# Nanobody variants against 6,7-dimethyl-8-ribityllumazine synthase

Target, 6,7-dimethyl-8-ribityllumazine synthase from Peronosporaceae: MPGEIKQHALDALSSRKTDGKGLRVAIVHAKWNAEVVNSLVSAAKTELLRAGVAERDVVVADVSGAYELPYAASRLISSQKLDAVICVGTLIKGDTMHFEYICEAVSQGIMRVQLDTGVPVLFGVLTVLNEQQAKDRAGLSDKGHNHGTEWAQTAVEMARLREATLKGGCPMRPHEQLPYHSLTSCPFFTVSTWLHIATLGALGFVAASVAKKLA

Starting nanobody, numbered sequentially along the chain: QVQLQESGGGLVQAGGSLRLSCAKSGRTSRIIEMGWFRQAPGKEREFVAAIGWKGGSTNYADSVKGRFTILRDKGMNTAYLQMNSLEPEDTAVYYCAAFIVFKGRNGVDLFWGQGTQVTVSS

A model of the two together, with the target as the first chain:
Amino acid sequence: MPGEIKQHALDALSSRKTDGKGLRVAIVHAKWNAEVVNSLVSAAKTELLRAGVAERDVVVADVSGAYELPYAASRLISSQKLDAVICVGTLIKGDTMHFEYICEAVSQGIMRVQLDTGVPVLFGVLTVLNEQQAKDRAGLSDKGHNHGTEWAQTAVEMARLREATLKGGCPMRPHEQLPYHSLTSCPFFTVSTWLHIATLGALGFVAASVAKKLA
Amino acid sequence: QVQLQESGGGLVQAGGSLRLSCAKSGRTSRIIEMGWFRQAPGKEREFVAAIGWKGGSTNYADSVKGRFTILRDKGMNTAYLQMNSLEPEDTAVYYCAAFIVFKGRNGVDLFWGQGTQVTVSS
């Protein structure tokens, strides 16, 4: 029965969304509001381990504040193979418009990094009106809720979505895929490289790309 | 230096109970989350239970819900795992884990104990 075969495959794909085995995930967190942020980070890491992500494959890095999170995520993705990034921070509203500007910059910056790199980047930044709201969402009150757990679950789910939607067909290395940004990993990206040549006036970029392929 | 020491493991008959404990010693520091993982022979290490800041949140693997209870003492340097209605499938080495913050350092570090054996006979 064709419909039964398709449903069986969909069930198998659905079960992988909770399976973190073999994934490499980074948590980059702000130093500001450390009590709240550390609790969110610990819950996120606990959930990644629960999902089967190996401890050695959970990369943790810190930055000064939430504003730095998009840049750090971009740099971490560029410098190593990651299946997802969780950006963790806490922004508490003050008396000025500073809060709103930073919230917008961070949320849009994280979305941009995710879409530009093709690597899921989770918006793990609390944007709250007061310290008590932050504590309530970080498991530091009687309410017992910790959003870090949910962000880690979503990171695994999105990493599996990325995995499932990657188009195969590059004969170079079926089990050693390069990051999305490697223009030398697939013949289809070779076409994109020729478009860059036309735009950039056929400079040394093409020669460097070909040389990396042959090295 | 921080050290996590498990105790309370041993041999018990199916249906029995054990209480594991994990104590942190060494440098002054703060534990923000403690938990237990276990590893059965030939299997990968799996999550069992975790407890957050001041006992404000607990989390359990589905396989142990209703049978196991995780607690932290008032000093928050010791965690307990009360294991009731034990089954042969609970046989494993149980590892304590703790997320710890040191004064003057940013971020949180994860530490593991050496493990304690729990064996449930049928």
């Amino acid at each position: 029965m064709p419909g039964e075969i398709k449903q069986h495959a969909l069930d198998a794909l659905s079960s992988r969304k909770t399976d973190g085995k073999g994934l490499r995930v980074a948590i980059v967190h702000a130093k500001w509001n450390a009590e709240v942020v550390n609790s969110l980070v610990s819950a996120a890491k606990t959930e990644l381990l629960r999902a089967g992500v190996a401890e050695r494959d959970v990369v943790v890095a810190d930055v000064s504040g939430a504003y730095e999170l998009p840049y750090a995520a971009s740099r971490l993705i560029s410098s190593q193979k990651l299946d997802a990034v969780i950006c963790v921070g806490t922004l508490i509203k003050g008396d000025t418009m500073h809060f709103e500007y930073i919230c917008e910059a961070v949320s849009q910056g994280i979305m941009r990094v995710q879409l530009d790199t093709g690597v899921p980047v989770l918006f793990g930044v609390l944007t709250v009106l007061n310290e008590q709201q932050a504590k309530d969402r970080a498991g530091l009150s009687d309410k017992g809720h910790n959003h870090g757990t949910e962000w880690a679950q979503t990171a695994v789910e999105m990493a599996r979505l990325r995995e499932a939607t990657l188009k195969g067909g590059c004969p170079m290395r079926p089990h050693e895929q390069l990051p999305y940004h490697s223009l030398t990993s697939c013949p289809f990206f070779t076409v994109s490289t020729w478009l860059h040549i036309a735009t950039l006036g056929a400079l040394g970029f093409v020669a460097a790309s070909v040389a990396k392929k042959l090295a | 230096q921080v050290q996590l020491q498990e105790s309370g493991g041993g041999l018990v008959q199916a249906g029995g109970s054990l209480r594991l404990s994990c104590a942190k010693s060494g440098r002054t520091s703060r534990i923000i989350e403690m938990g237990w993982f276990r590893q059965a022979p030939g299997k990968e290490r799996e999550f069992v239970a975790a407890i957050g800041w001041k006992g404000g949140s607990t989390n359990y693997a589905d396989s142990v819900k209703g049978r196991f209870t995780i607690l932290r003492d008032k000093g928050m340097n010791t965690a307990y795992l009360q294991m009731n209605s034990l089954e042969p499938e609970d046989t494993a080495v149980y590892y304590c884990a703790a997320f710890i913050v040191f004064k003057g350092r940013n971020g949180v570090d994860l530490f593991w104990g050496q493990g304690t054996q729990v064996t449930v006979s049928s």

All structures and effects on binding are computed, not measured, and reflect how a structure prediction model judged each interface.

## 1. Positions 56, 106 and 108

Swapping Gly56 to Val, Asn106 to Gln and Val108 to Ser was expected to hurt greatly, so the starting design remained the parent. In CDR3, Asn106 had rested against target Lys31, and Val108 against target Val41. The variant could not be placed confidently, though serine plausibly weakened that hydrophobic pairing.

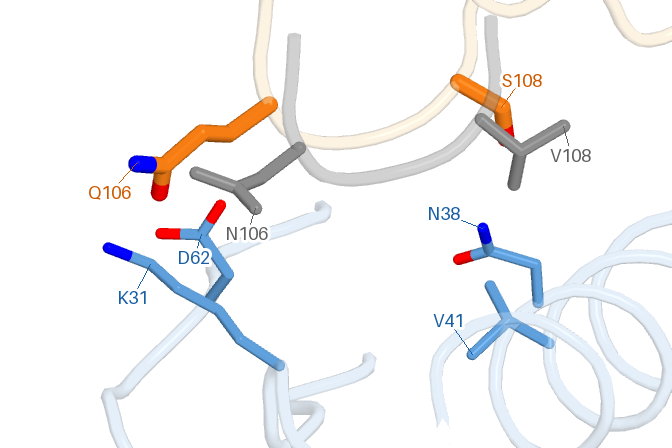
Asn106 to Gln and Val108 to Ser near target Lys31, Asn38 and Val41, with old side chains gray, new ones orange and target residues blue. The close-ups each come from a single predicted structure, whose polar contacts are dashed; the text counts only contacts that most of the models share.

## 2. Positions 32 and 56

Ile32 to Asp with Gly56 to Ser was strongly disfavored by the calculation. CDR1's Ile32 had lain against helical target residues Asn38 and Ser42, while CDR2's Gly56 made little contact. No reliable pose emerged; burying a carboxylate against the helix may have been costly.

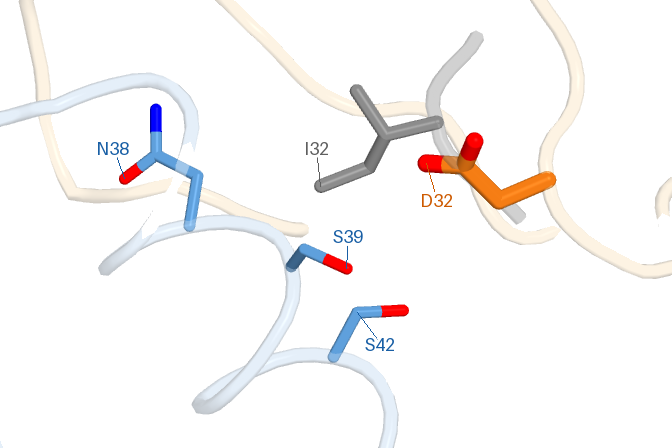
Ile32 to Asp beside target Asn38, Ser39 and Ser42.

## 3. Positions 32 and 99

A variant combining Ile32 to Val and Phe99 to Ala was far inferior by the score. CDR3's Phe99 had covered target Ser42, Lys45 and Thr46. Both swaps removed bulk from the same helix face, perhaps explaining why no convincing complex was predicted.

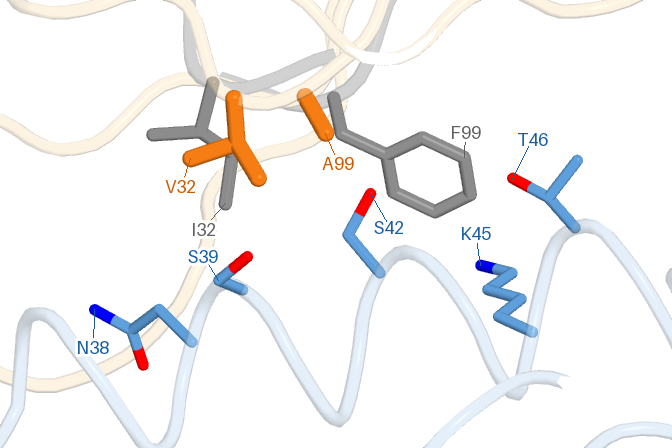
Ile32 to Val and Phe99 to Ala near target Asn38, Ser42, Lys45 and Thr46.

## 4. Positions 33 and 107

The calculation strongly favored Glu33 to Ser with Gly107 to Thr, and this variant became the parent. In CDR3, Thr107 packed against strand residue His29 of the target, which glycine had only grazed. Binder Lys54 took over from Trp53 at target Leu140 and met target Glu35, while nearing the like charge of Lys135. However, CDR1's Ser33 lacked glutamate's hydrogen bonds to target Ser42 and Thr46, so the contacts only partly explained the gain.

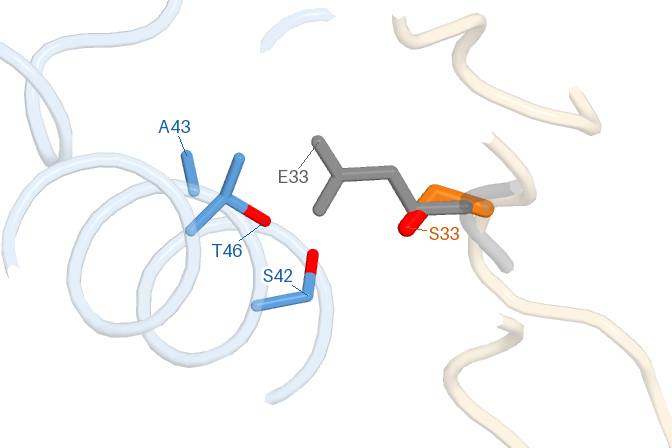
Glu33 to Ser facing target Ser42, Ala43 and Thr46.

## 5. Positions 55, 57 and 110

Gly55 to Ser, Ser57 to Thr and Leu110 to Arg together were expected to hurt badly. The two CDR2 residues had only skimmed the target loop around Gly139, whereas CDR3's Leu110 had leaned on target Glu55. Arginine might have complemented that acid, but no dependable pose supported the idea.

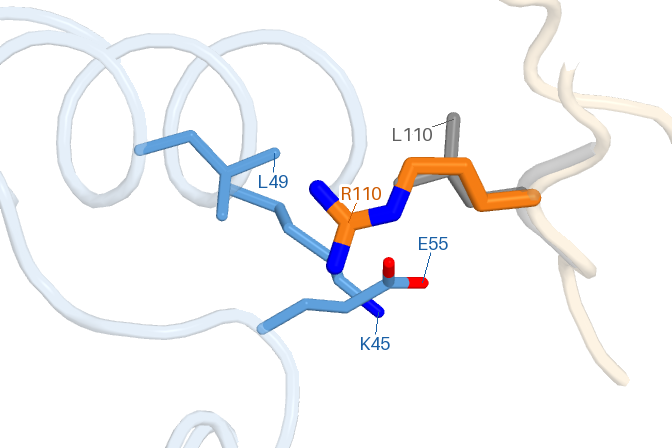
Leu110 to Arg, overlaid on the parent's pose, near target Lys45, Leu49 and Glu55.

## 6. Positions 57, 108 and 110

By the score, Ser57 to Met, Val108 to Pro and Leu110 to Gln made a much inferior variant. Val108 had packed against target Asn38 and Val41. Proline may have distorted CDR3 while glutamine made its surface more polar, although the placement was too uncertain to tell.

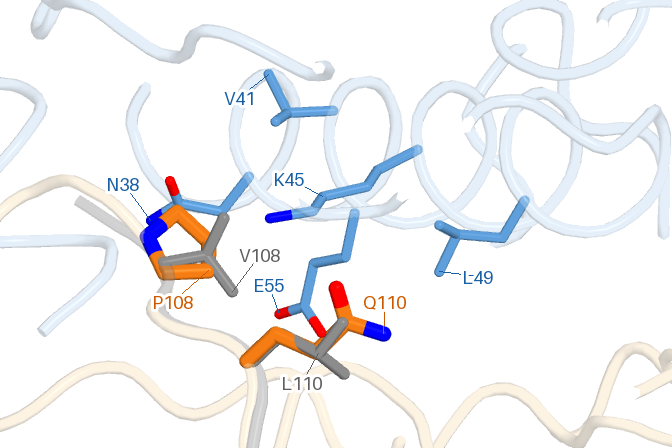
Val108 to Pro and Leu110 to Gln, overlaid on the parent's pose, near target Asn38, Val41, Lys45 and Glu55.

## 7. Positions 59, 99 and 108

Changing Asn59 to Tyr, Phe99 to Ser and Val108 to Ile was heavily disfavored by the calculation, which found no trustworthy pose. CDR2's Asn59 had hydrogen-bonded to target Arg50, and Phe99 had covered target Ser42 and Lys45. Losing either could have outweighed the modest change at 108.

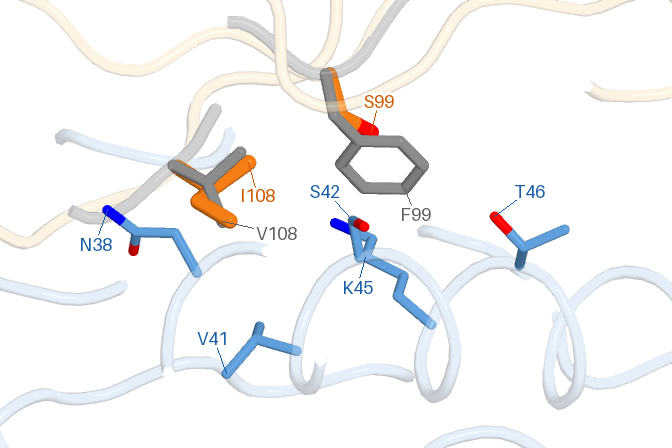
Phe99 to Ser and Val108 to Ile, overlaid on the parent's pose, near target Asn38, Val41, Ser42 and Lys45.

## 8. Positions 33, 52 and 99

Ser33 to Glu, Gly52 to Gln and Phe99 to Met were expected to help, and all were carried into the new parent, which retained Thr107. Glu33 restored the hydrogen bonds to target Ser42 and Thr46, whose hydroxyls suit a carboxylate. CDR2's Gln52 packed against and hydrogen-bonded to target Asn146, where glycine had made no steady contact. Flexible Met99 kept the contacts with target Ser42 and Lys45 and added Thr46. Any of the three could have contributed.

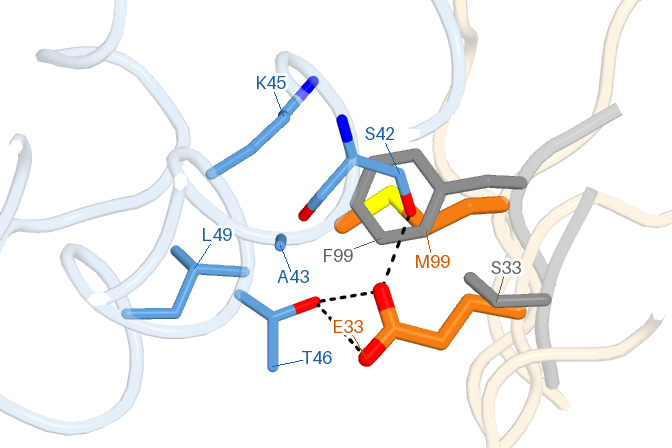
Ser33 to Glu and Phe99 to Met against target Ser42, Lys45 and Thr46.

## 9. Positions 32, 52 and 107

The variant with Ile32 to Leu, Gln52 to Asn and Thr107 to Gly was far inferior by the score. Leu32 preserved the packing on target Asn38 and Ser42, and position 107 made little contact before or after. The shorter Asn52 lost the hydrogen bond to target Asn146, suggesting that reach mattered. Binder Tyr60 also lost its backbone hydrogen bond to target Arg50.

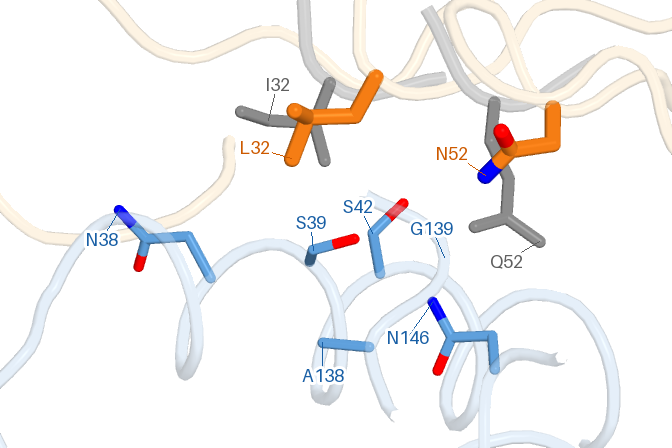
Ile32 to Leu and Gln52 to Asn near target Asn38, Ser42, Gly139 and Asn146.

## 10. Positions 33, 55 and 107

Glu33 to Asp, Gly55 to Ser and Thr107 to Arg were strongly disfavored by the calculation. Asp33 bonded to target Ser42 but no longer to Thr46, and Arg107 added no firm contact. Ser55 gained a backbone partner in target Gly139 and packed on Leu140. Binder Gln52 switched from target Asn146 to Ser39, and binder Asn59 released target Arg50, so the losses may have added up.

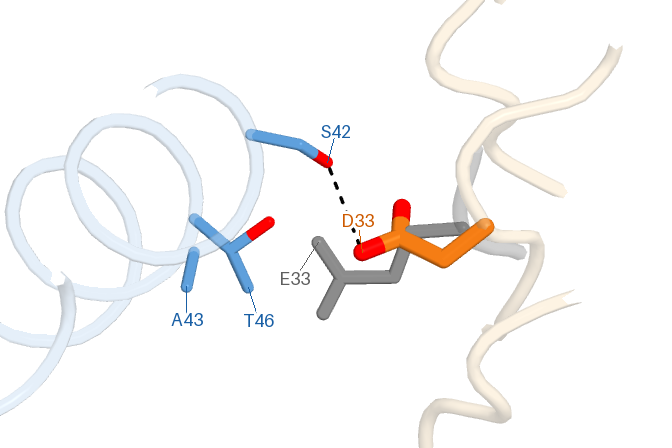
Glu33 to Asp facing target Ser42, Ala43 and Thr46.

## 11. Positions 52, 55 and 57

Three CDR2 swaps, Gln52 to Lys, Gly55 to Ala and Ser57 to Val, were expected to hurt severely. Gln52 had bonded to target Asn146, and Ser57 to the backbone of target Gly144. Removing both the amide and the hydroxyl may have loosened this loop's hold; the variant had no credible placement.

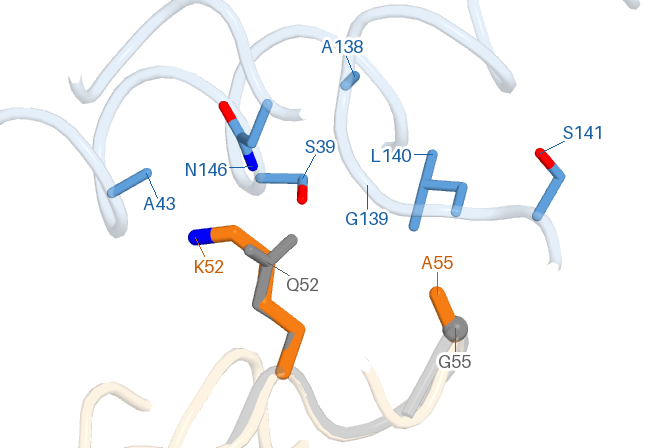
Gln52 to Lys and Gly55 to Ala, overlaid on the parent's pose, near target Gly139, Leu140, Ser141 and Asn146.

## 12. Positions 55 and 99

Gly55 to Tyr with Met99 to His left the score about level, and the parent was kept. Tyr55 settled against target Leu140 and Ser141. His99 preserved methionine's packing and added hydrogen bonds to target Ser42, including its backbone. These gains may have been offset as binder Gln52 traded target Asn146 for Ser39 and binder Glu33 stopped packing on target Thr46.

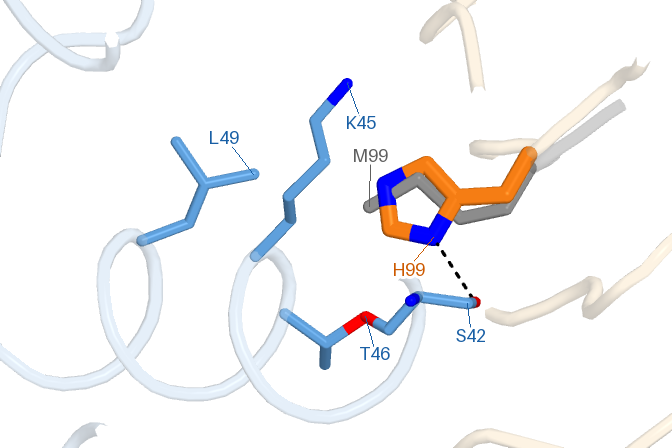
Met99 to His against target Ser42, Lys45 and Thr46.

## 13. Positions 59, 99 and 108

The calculation sharply disfavored Asn59 to Phe, Met99 to Val and Val108 to Gln, leaving the pose unresolved. Phenylalanine could not repeat Asn59's side-chain hydrogen bond to target Arg50. Valine was probably too short to span target Ser42, Lys45 and Thr46, and glutamine put a polar group where Val108 had met target Val41.

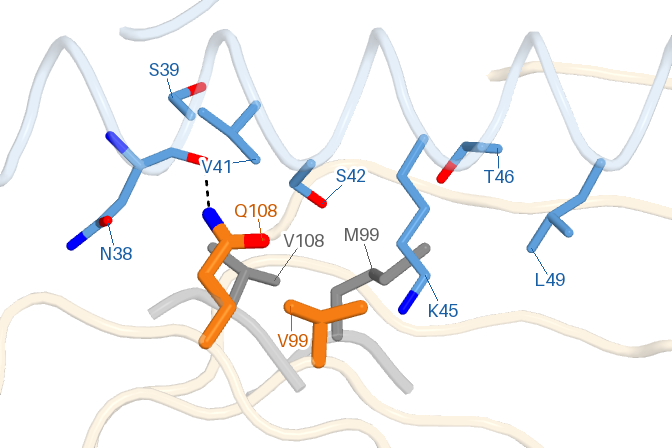
Met99 to Val and Val108 to Gln near target Val41, Ser42, Lys45 and Thr46.

## 14. Positions 106 and 110

Asn106 to Leu paired with Leu110 to Ile proved far inferior by the score. Asn106 had packed on target Lys31 and made a backbone hydrogen bond with target His29, while Leu110 had touched target Lys45 and Glu55. With no confident model, it was unclear whether lost polarity or altered branching mattered more.

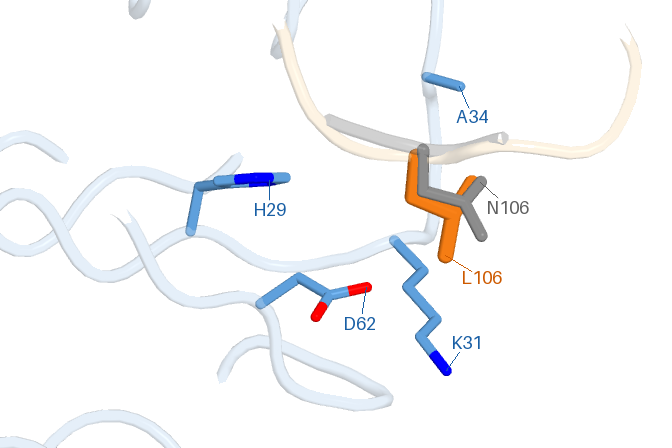
Asn106 to Leu, overlaid on the parent's pose, near target His29, Lys31 and Asp62.

## 15. Positions 57, 107 and 110

Together, Ser57 to Asn, Thr107 to Val and Leu110 to Arg were expected to hurt a great deal. Arg110 formed a salt bridge with target Glu55 but sat near target Lys45, where repulsion may have canceled the benefit. Asn57 lost serine's bond to target Gly144, and Val107 had no steady contact. The hydrogen bonds from binder Asn59 and Tyr60 to target Arg50 also disappeared.

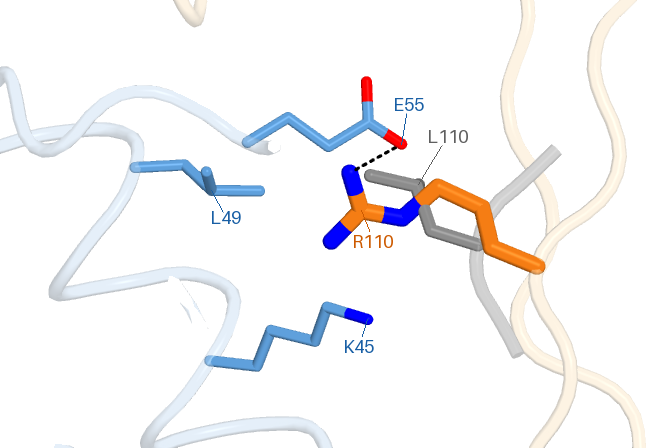
Leu110 to Arg near target Lys45, Leu49 and Glu55.

## 16. Positions 55, 106 and 110

Gly55 to Pro, Asn106 to Gly and Leu110 to Phe were strongly disfavored by the calculation. Proline restricted CDR2, glycine removed the side chain that had met target Lys31, and phenylalanine may have fitted poorly beside target Lys45 and Glu55. No reliable pose was available to separate these effects.

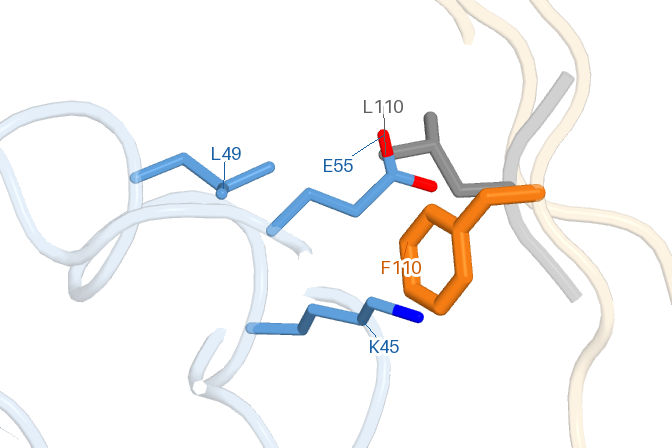
Leu110 to Phe, overlaid on the parent's pose, near target Lys45, Leu49 and Glu55.

## What the predictions favored

The best design was variant 8, which differed from the start by Gly52 to Gln, Phe99 to Met and Gly107 to Thr. It had a confidently predicted interface and was far superior to the start by the score.

Final sequence: QVQLQESGGGLVQAGGSLRLSCAKSGRTSRIIEMGWFRQAPGKEREFVAAIQWKGGSTNYADSVKGRFTILRDKGMNTAYLQMNSLEPEDTAVYYCAAMIVFKGRNTVDLFWGQGTQVTVSS

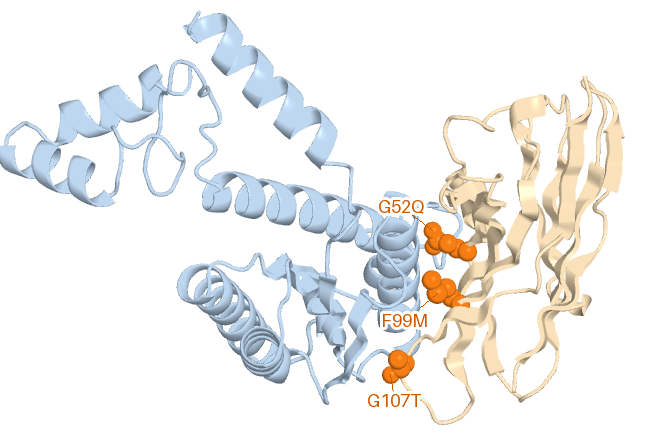
The whole final complex, with the target pale blue, the binder pale orange and side chains that differ from the start as orange spheres.

Every variant combined swaps, so preferences at single positions remained inferences. The predictions favored covering the target helix from Asn38 to Arg50 with binder Ile32, Val101, Val108 and a sizable residue at 99, where Met, Phe and His all appeared workable. Binder Glu33 bonded to both target Ser42 and Thr46, although serine was tolerated. Framework Phe37 and Phe47 covered the helix's far end, and Trp112 bonded to target Glu55.

Around that core, the calculation favored polar binder residues of suitable reach: Gln52 for target Asn146, Ser57 for Gly144, Asn59 for Arg50 and Asn106 for Lys31. It also favored uncharged Leu110 beside the target's opposing charges, Lys45 and Glu55. Thr107 accompanied the largest gain despite its light contact.

The changes to avoid, on these predictions, were small residues at 99, aromatics at 59, a shorter side chain in place of Gln52, and arginine at 110. Every variant that replaced binder Ile32, Ser57, Asn106, Val108 or Leu110 was far inferior by the score, even when the swap was conservative.